Side-chain swaps in a minibinder against an acyl-CoA thioester hydrolase

Target, an acyl-CoA thioester hydrolase from a Planctomycetota bacterium: MPAVFELRRTVQPHEIDDQGHVGNVEYLRWLQDAAVEHSAAQGWPKERYLEFGAVFVVRSHQIEYLQPAFAGDEVKVVTWVNSFHKFTTVRKYQVIRERDSLLLAKAATNWAFISWPNRLPKRFPPELVAAFVQVSEDQEPSSSPGNRVRSA

Starting minibinder, 89 residues: MRVRVEFEGEDGYAGGLDLIVRLVDNDSGEVLREERIYASEDYPILRELVDRLNEMAIETVYSVDDEEEADRLFESILDDVYDFLEIPR

Computed backbone of the complex, before any changes:
């Protein structure tokens, strides 16, 4: 089961801002989509979190916008879980343009796991932690245009 | 009525931490209910919990119809707190 999840998409015209490139908010939407799909692929869709009695909320985002993206670009959102703590987790991302392997953005999200609907910190069940392979900083995919080939 | 739940940490008798959970009337400031919980083994995590509740806007003001509903809310919150601490009520 691969530690790294990839979500591929084509940049749509409605994602382009008045300056002719992808708006910064659209990157955040792509990151959220990739995180949700990764979790679902690992057996934790939204419904399972709610059945457990908890949800994730964002504590913070960090995103670096390195290069612009344009309508019609094929992009790959690469994401992985960096770490779990008692009730928080860090997810990291790279947004890469497929045709030239250009790194467009990199990001990290700090999530809190909270009970629902009371919204108090909630410890991760062991089966949730076990569903993800944690990738420490020294094991991260290359952020350069060069490609590190992984069997997946 | 409008109520809130407050959390306070105090150093416990046996070297642990007492977590105090209060149900408070949001308009008057009157403490309606209070529960003291001993968490002797997770002292650093309990202090972090209190700090993080203040930072994450997890405390909310709840609109409830009456004191009976406020009590049920408080009991539900206590269940979540005891569960987080991994100690039996």
């Amino acid at each position: 089961m691969p530690a790294v999840f990839e979500l591929r998409r084509t940049v749509q015209p409605h994602e382009i801002d008045d300056q002719g490139h992808v708006g910064n908010v659209e990157y955040l939407r792509w990151l959220q989509d990739a995180a949700v799909e990764h979790s679902a692929a690992q057996g934790w869709p939204k419904e399972r979190y709610l059945e457990f009695g908890a949800v994730f909320v964002v504590r913070s985002h960090q995103i670096e916008y390195l290069q612009p993206a344009f309508a019609g670009d094929e992009v790959k959102v690469v994401t992985w879980v960096n770490s779990f703590h008692k009730f928080t987790t860090v997810r990291k991302y790279q947004v890469i343009r497929e045709r030239d392997s250009l790194l467009l953005a990199k990001a990290a999200t700090n999530w809190a796991f909270i009970s629902w609907p009371n919204r108090l910190p909630k410890r991760f069940p062991p089966e949730l932690v076990a569903a993800f392979v944690q990738v420490s900083e020294d094991q991260e995919p290359s952020s350069s245009p060069g490609n590190r080939v992984r069997s997946a | 009525m409008r109520v809130r739940v407050e959390f306070e940490g105090e150093d416990g008798y046996a070297g642990g931490l007492d977590l105090i959970v209060r149900l408070v009337d949001n308009d008057s400031g009157e403490v309606l209910r209070e529960e003291r919980i001993y968490a002797s083994e997770d002292y650093p995590i309990l202090r972090e919990l209190v700090d993080r509740l203040n930072e994450m806007a997890i405390e909310t003001v709840y609109s409830v119809d009456d004191e009976e509903e406020a009590d049920r809310l408080f009991e539900s919150i206590l269940d979540d707190v005891y569960d987080f601490l991994e100690i039996p009520r």

The site on the target comprised strand residues Val57, Arg59, Thr88, Ala112, Ile114 and Ser115, loop residues Lys86 and Phe87, and a loop from Pro117 to Arg123. Every structure and every effect on binding described here was computed, not measured.

1. The starting design had no reliable placement on the target, and so no contacts to read. The first mutant changed Asp42 to Glu, Leu49 to Asp, Ile58 to Phe and Tyr62 to Glu. Honestly, it looked like a large improvement in predicted binding, and it became the running best. Asp49 formed a salt bridge with target Lys86, and Glu62 another with target Arg119, while Glu42 and Phe58 found no consistent partner. Acids may have helped orient the binder on this basic site, though no swap was tested alone.

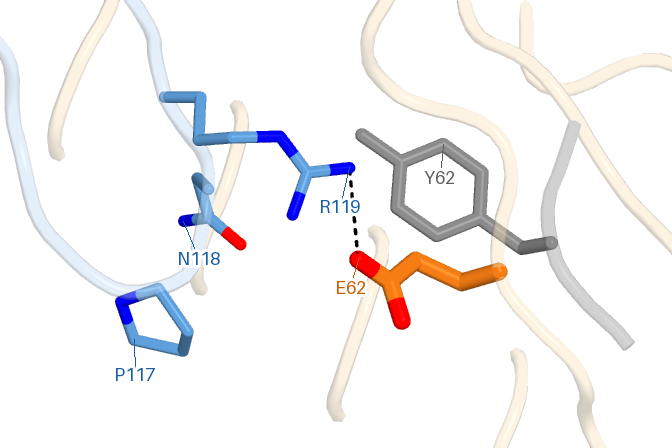
Tyr62 to Glu beside target Pro117, Asn118 and Arg119, with the old side chain gray, the new one orange and target residues blue. Here and below, any dashes link polar atoms that lie close in one sampled model; only those that persist from model to model count as bonds in the text.

2. Next came Asp49 to Thr, Glu55 to Pro, Ser76 to Gly and Glu86 to Asp. The old residues had, respectively, paired with target Lys86, grazed Arg59, hydrogen-bonded to Asn118 and rested against Arg123. Binding dropped steeply, per the model, and the swaps were discarded. No convincing complex remained, perhaps because polar contacts were removed while proline and glycine destabilized the helices.

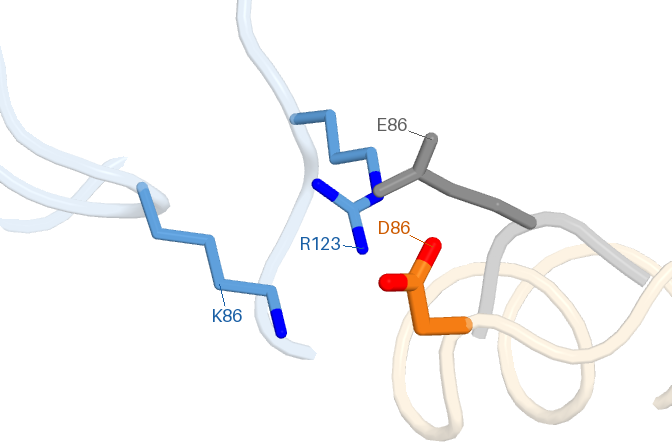
Glu86 to Asp, with target Lys86 and Arg123.

3. Val81 to Glu altered a second-helix residue that only brushed target Leu120. For this variant, predicted affinity declined sharply, so valine stayed. The binder lost its defined placement, possibly because a charge is costly to bury beside a leucine.

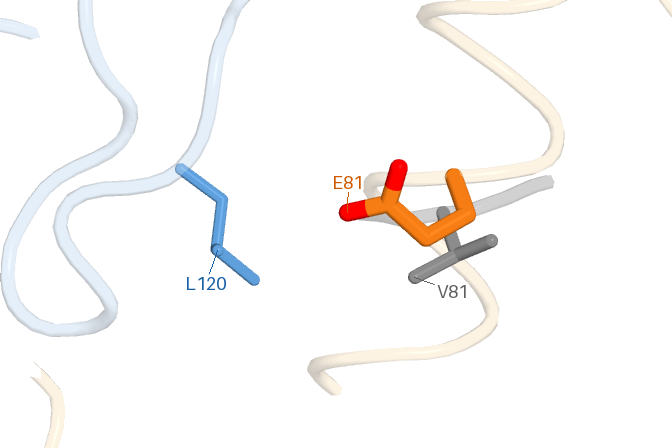
Val81 to Glu, with target Leu120.

4. Leu73 to Arg, Phe84 to Leu and Glu86 to Pro came together. Leu73 had skimmed target Asn118, Phe84 had lain against target Lys86 and Pro121, and Glu86 against target Arg123. The variant behaved in the model as a badly compromised binder and was dropped. It had no dependable pose; losing the aromatic ring may have contributed, but the effects could not be separated.

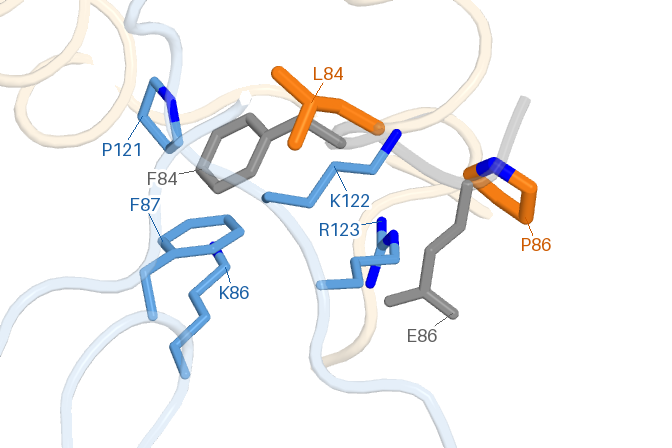
Phe84 to Leu and Glu86 to Pro, with target Lys86, Phe87, Pro121 and Arg123.

5. Arg52 to Ile replaced a first-helix residue that leaned on target Phe87. With this swap included, the binder was expected to fall far short of the running best, which stood. No trustworthy pose emerged. A short, beta-branched side chain may have fitted poorly against that ring.

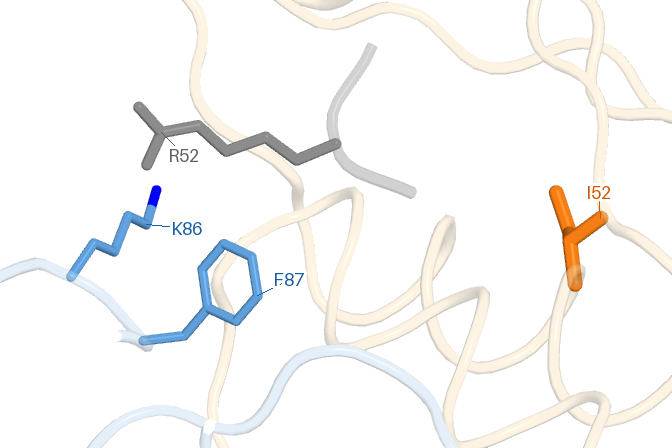
Arg52 to Ile laid onto the earlier design's pose, with target Lys86 and Phe87.

6. Arg52 to Phe changed the same neighbor of target Phe87. This mutant looked like a big step forward in the prediction and became the running best. Binder Phe52 kept the contact, and two aromatic rings plausibly packed well together. Removing a positive charge near a basic surface could not be the whole explanation, since isoleucine had done that too.

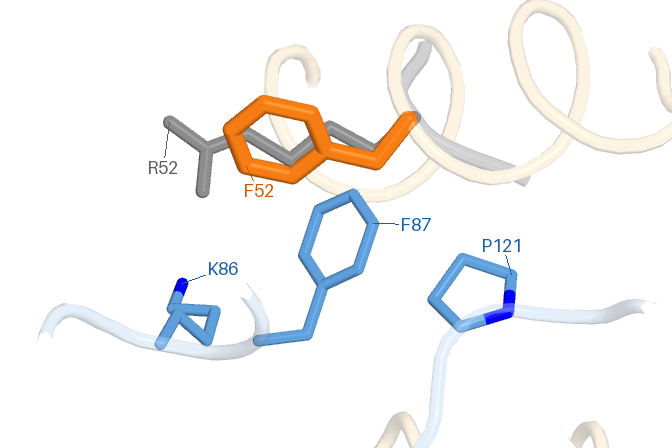
Arg52 to Phe, with target Lys86, Phe87 and Pro121.

7. The next mutant combined Ile77 to His, Asp83 to Trp and Glu86 to Gln. Ile77 had grazed target Asn118 and Leu120, while Asp83 and Glu86 had formed salt bridges with target Lys122 and Arg123. Binding fell, per the model, and the swaps were not kept. His77 hydrogen-bonded to target Asn118, and Trp83 reached the target's own Phe52, Lys122 and Arg123 backbone. These contacts apparently did not repay the lost bridges, even with binder Asp80 now pairing with Lys122.

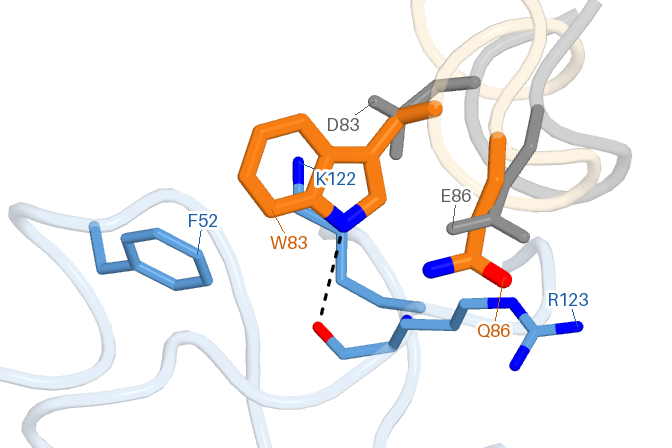
Asp83 to Trp and Glu86 to Gln, with target Phe52, Lys122 and Arg123.

8. Phe84 to Arg replaced a residue that nestled against target Lys86, Phe87 and Pro121 and hydrogen-bonded through its backbone to Arg123. For this variant, computed affinity declined greatly, and Phe84 stayed. The pose became uncertain, probably because a positive charge suited neither the nonpolar patch nor its basic rim.

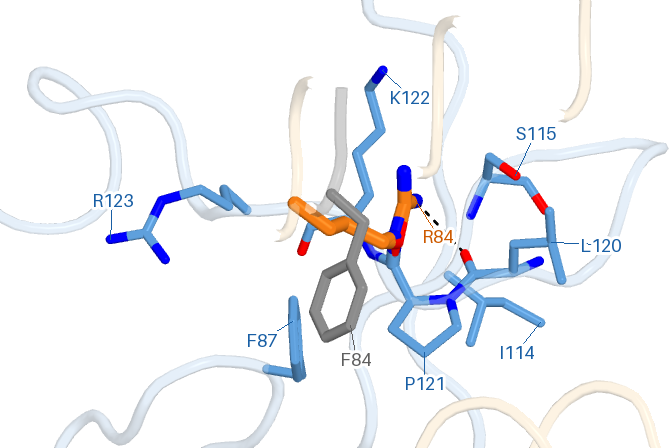
Phe84 to Arg, with target Phe87, Leu120, Pro121 and Arg123.

9. Phe7 to Asp, Leu53 to Glu and Glu86 to Tyr changed residues that contacted target Leu120, Pro121 and Arg123, respectively. The variant behaved as a much weaker binder in the prediction and was set aside. It found no reliable placement. Acids at nonpolar contacts were a likely cause, as was losing the salt bridge from Glu86.

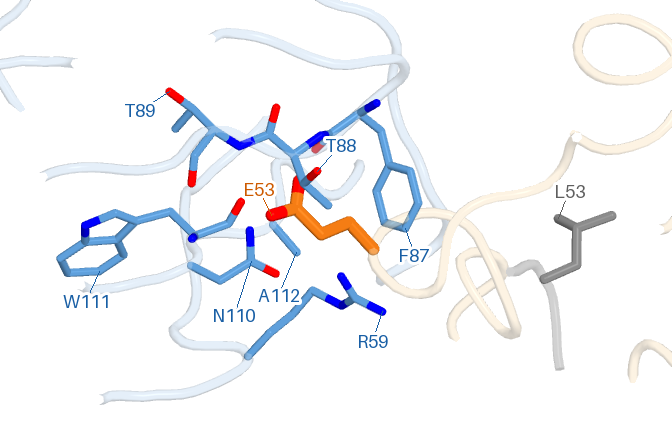
Leu53 to Glu laid onto the earlier design's pose, with target Arg59, Phe87, Thr88 and Ala112.

10. Leu53 to Ala, Ala57 to Gln and Glu62 to Tyr followed. Leu53 had touched target Pro121, Ala57 had brushed target Leu120, and Glu62 had paired with target Arg119. With these swaps included, the binder was predicted to outbind the running best, and it took over. Ala53 still met Pro121, Gln57 hydrogen-bonded to the target backbone at Asn118 and Arg119, and Tyr62 did so at Asn118. Binder Asp49 and Phe52 gained packing while Met56 and Phe84 lost some, suggesting that the first helix had resettled.

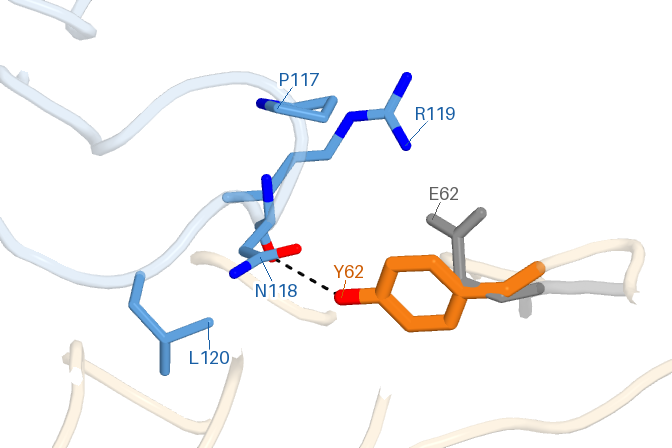
Glu62 to Tyr, with target Pro117, Asn118, Arg119 and Leu120.

11. Ala53 to Leu restored the larger side chain against target Pro121. Honestly, this mutant looked like a long step backward in the model, so alanine stayed. Leu53 still touched Pro121, but Asp49 lost its packing against target Lys86 and Phe87, and Ser76 lost its backbone hydrogen bond to target Asn118. Among these neighbors, the smaller residue probably let the binder seat better.

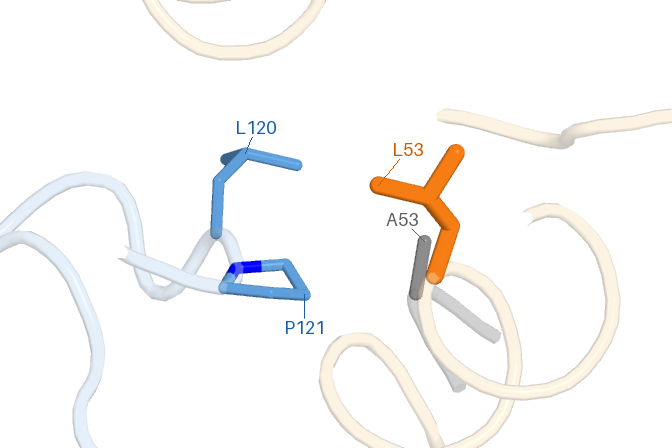
Ala53 to Leu, with target Leu120 and Pro121.

12. Asp49 to Trp, Thr60 to Glu and Ser76 to Thr were tried together. Asp49 had engaged target Lys86 and Phe87, Thr60 had rested on target Arg119, and Ser76 had hydrogen-bonded to target Asn118. Binding dropped, per the model, and the running best stood. Trp49 met Phe87 and Pro121, Glu60 paired with Arg119, and Thr76 kept the serine's bonds. Losing the Lys86 salt bridge and the bond from Gln57 to Arg119 may have outweighed those gains.

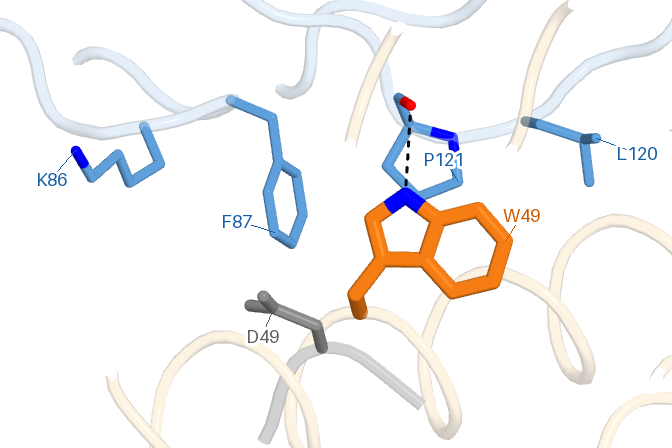
Asp49 to Trp, with target Lys86, Phe87, Leu120 and Pro121.

13. This mutant carried Glu48 to Asp, Thr60 to Tyr, Asp80 to Tyr and Phe84 to Val. Glu48 had grazed target Lys86, and Thr60 had touched target Arg119. Asp80 had hydrogen-bonded to target Ser115 and Asn118, and Phe84 had covered target Phe87, Leu120 and Pro121. Predicted affinity declined steeply, and nothing was carried forward. Both tyrosines found packing, but the Asp80 hydrogen bonds vanished, as did those from binder Tyr62 and Ser76, and Val84 reached only Phe87. Added bulk seemed a poor substitute for that polar network.

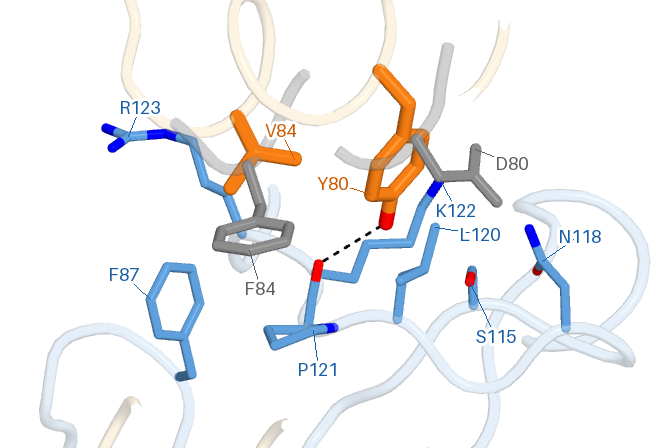
Asp80 to Tyr and Phe84 to Val, with target Phe87, Ser115, Asn118, Leu120 and Pro121.

14. Phe52 to Asp, Ala53 to Leu, Gln57 to Ala and Thr60 to Val came next. Binder Phe52 had contacted target Arg59, Phe87, Thr88 and Pro121, while the others had engaged the target loop between Asn118 and Pro121. The variant behaved in the model as roughly equivalent to the running best, which was retained. Asp52 paired with target Lys86 and touched Phe87, Gln57's hydrogen bonds were gone, and binder Met56 gained packing. The new contacts may have offset the losses, and the cost of Leu53 apparently depended on its neighbors.

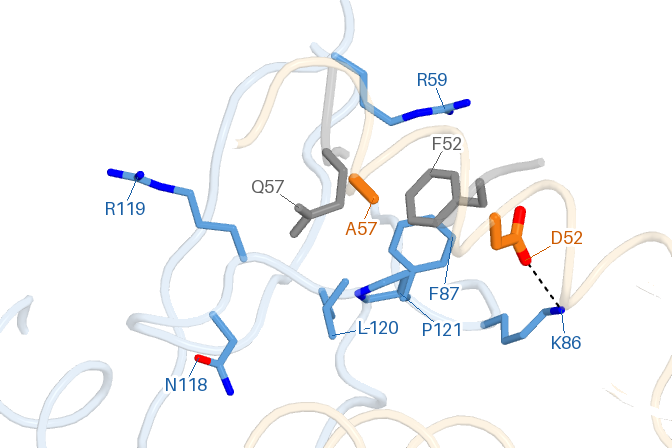
Phe52 to Asp and Gln57 to Ala, with target Arg59, Lys86, Phe87, Asn118 and Arg119.

15. Phe7 to Ser, Gln57 to Met and Asp80 to Leu were combined. Phe7 had pressed on target Leu120, Gln57 had bonded to the target loop's backbone, and Asp80 to target Ser115 and Asn118. With these swaps included, the binder was expected to underperform the running best by a wide margin, and they were rejected. No credible pose remained, plausibly because nonpolar packing and side-chain hydrogen bonds were removed at once.

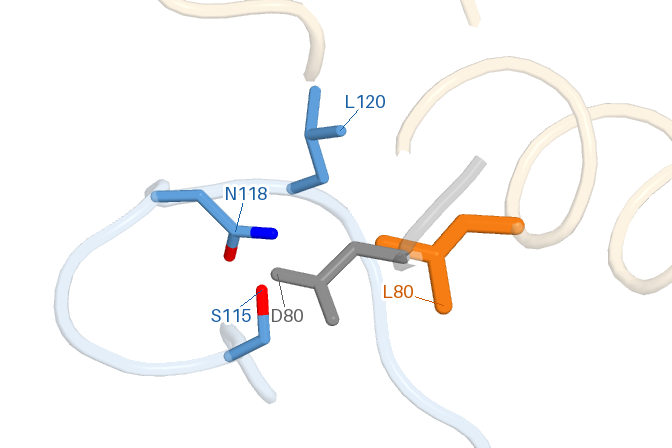
Asp80 to Leu, with target Ser115, Asn118 and Leu120.

The best design overall was mutant 10, with a confidently modelled interface and far better predicted binding than the start. It carried Asp42 to Glu, Leu49 to Asp, Arg52 to Phe, Leu53 to Ala, Ala57 to Gln and Ile58 to Phe, with Tyr62 restored.

Final sequence: MRVRVEFEGEDGYAGGLDLIVRLVDNDSGEVLREERIYASEEYPILREDVDFANEMQFETVYSVDDEEEADRLFESILDDVYDFLEIPR

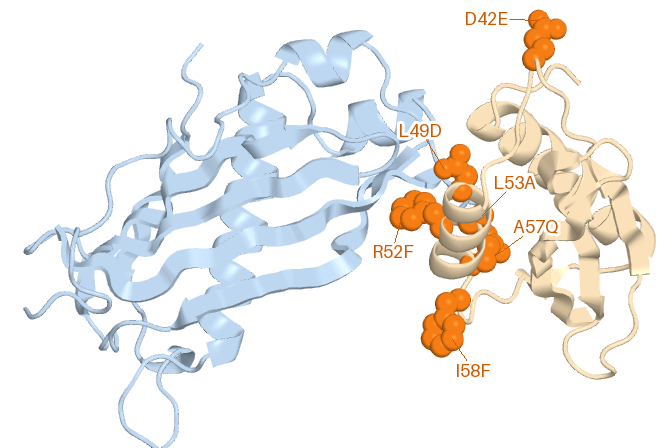
The whole final complex, with the target pale blue, the binder pale orange and side chains that differ from the start as orange spheres.

For this target, the predictions favored a nonpolar center: binder Phe52 and Phe84 against target Phe87 and Pro121, a small Ala53 alongside, and binder Phe7 and Val81 against target Leu120. Around it, they favored hydrogen-bonding side chains at binder positions 57, 62, 76 and 80, converging on target Asn118. Acids at binder positions 49, 55, 83 and 86 met target Lys86, Arg59, Lys122 and Arg123, respectively. Only positions 52, 53, 81 and 84 were tested singly, so the other preferences rested on contacts and combined swaps. The predictions disfavored Glu at 81, Arg at 84, Ile at 52 and, unless its neighbors also changed, Leu at 53. They also went against mutants that put proline and glycine into the helices or traded the acids at 49, 80 or 83 for bulky side chains.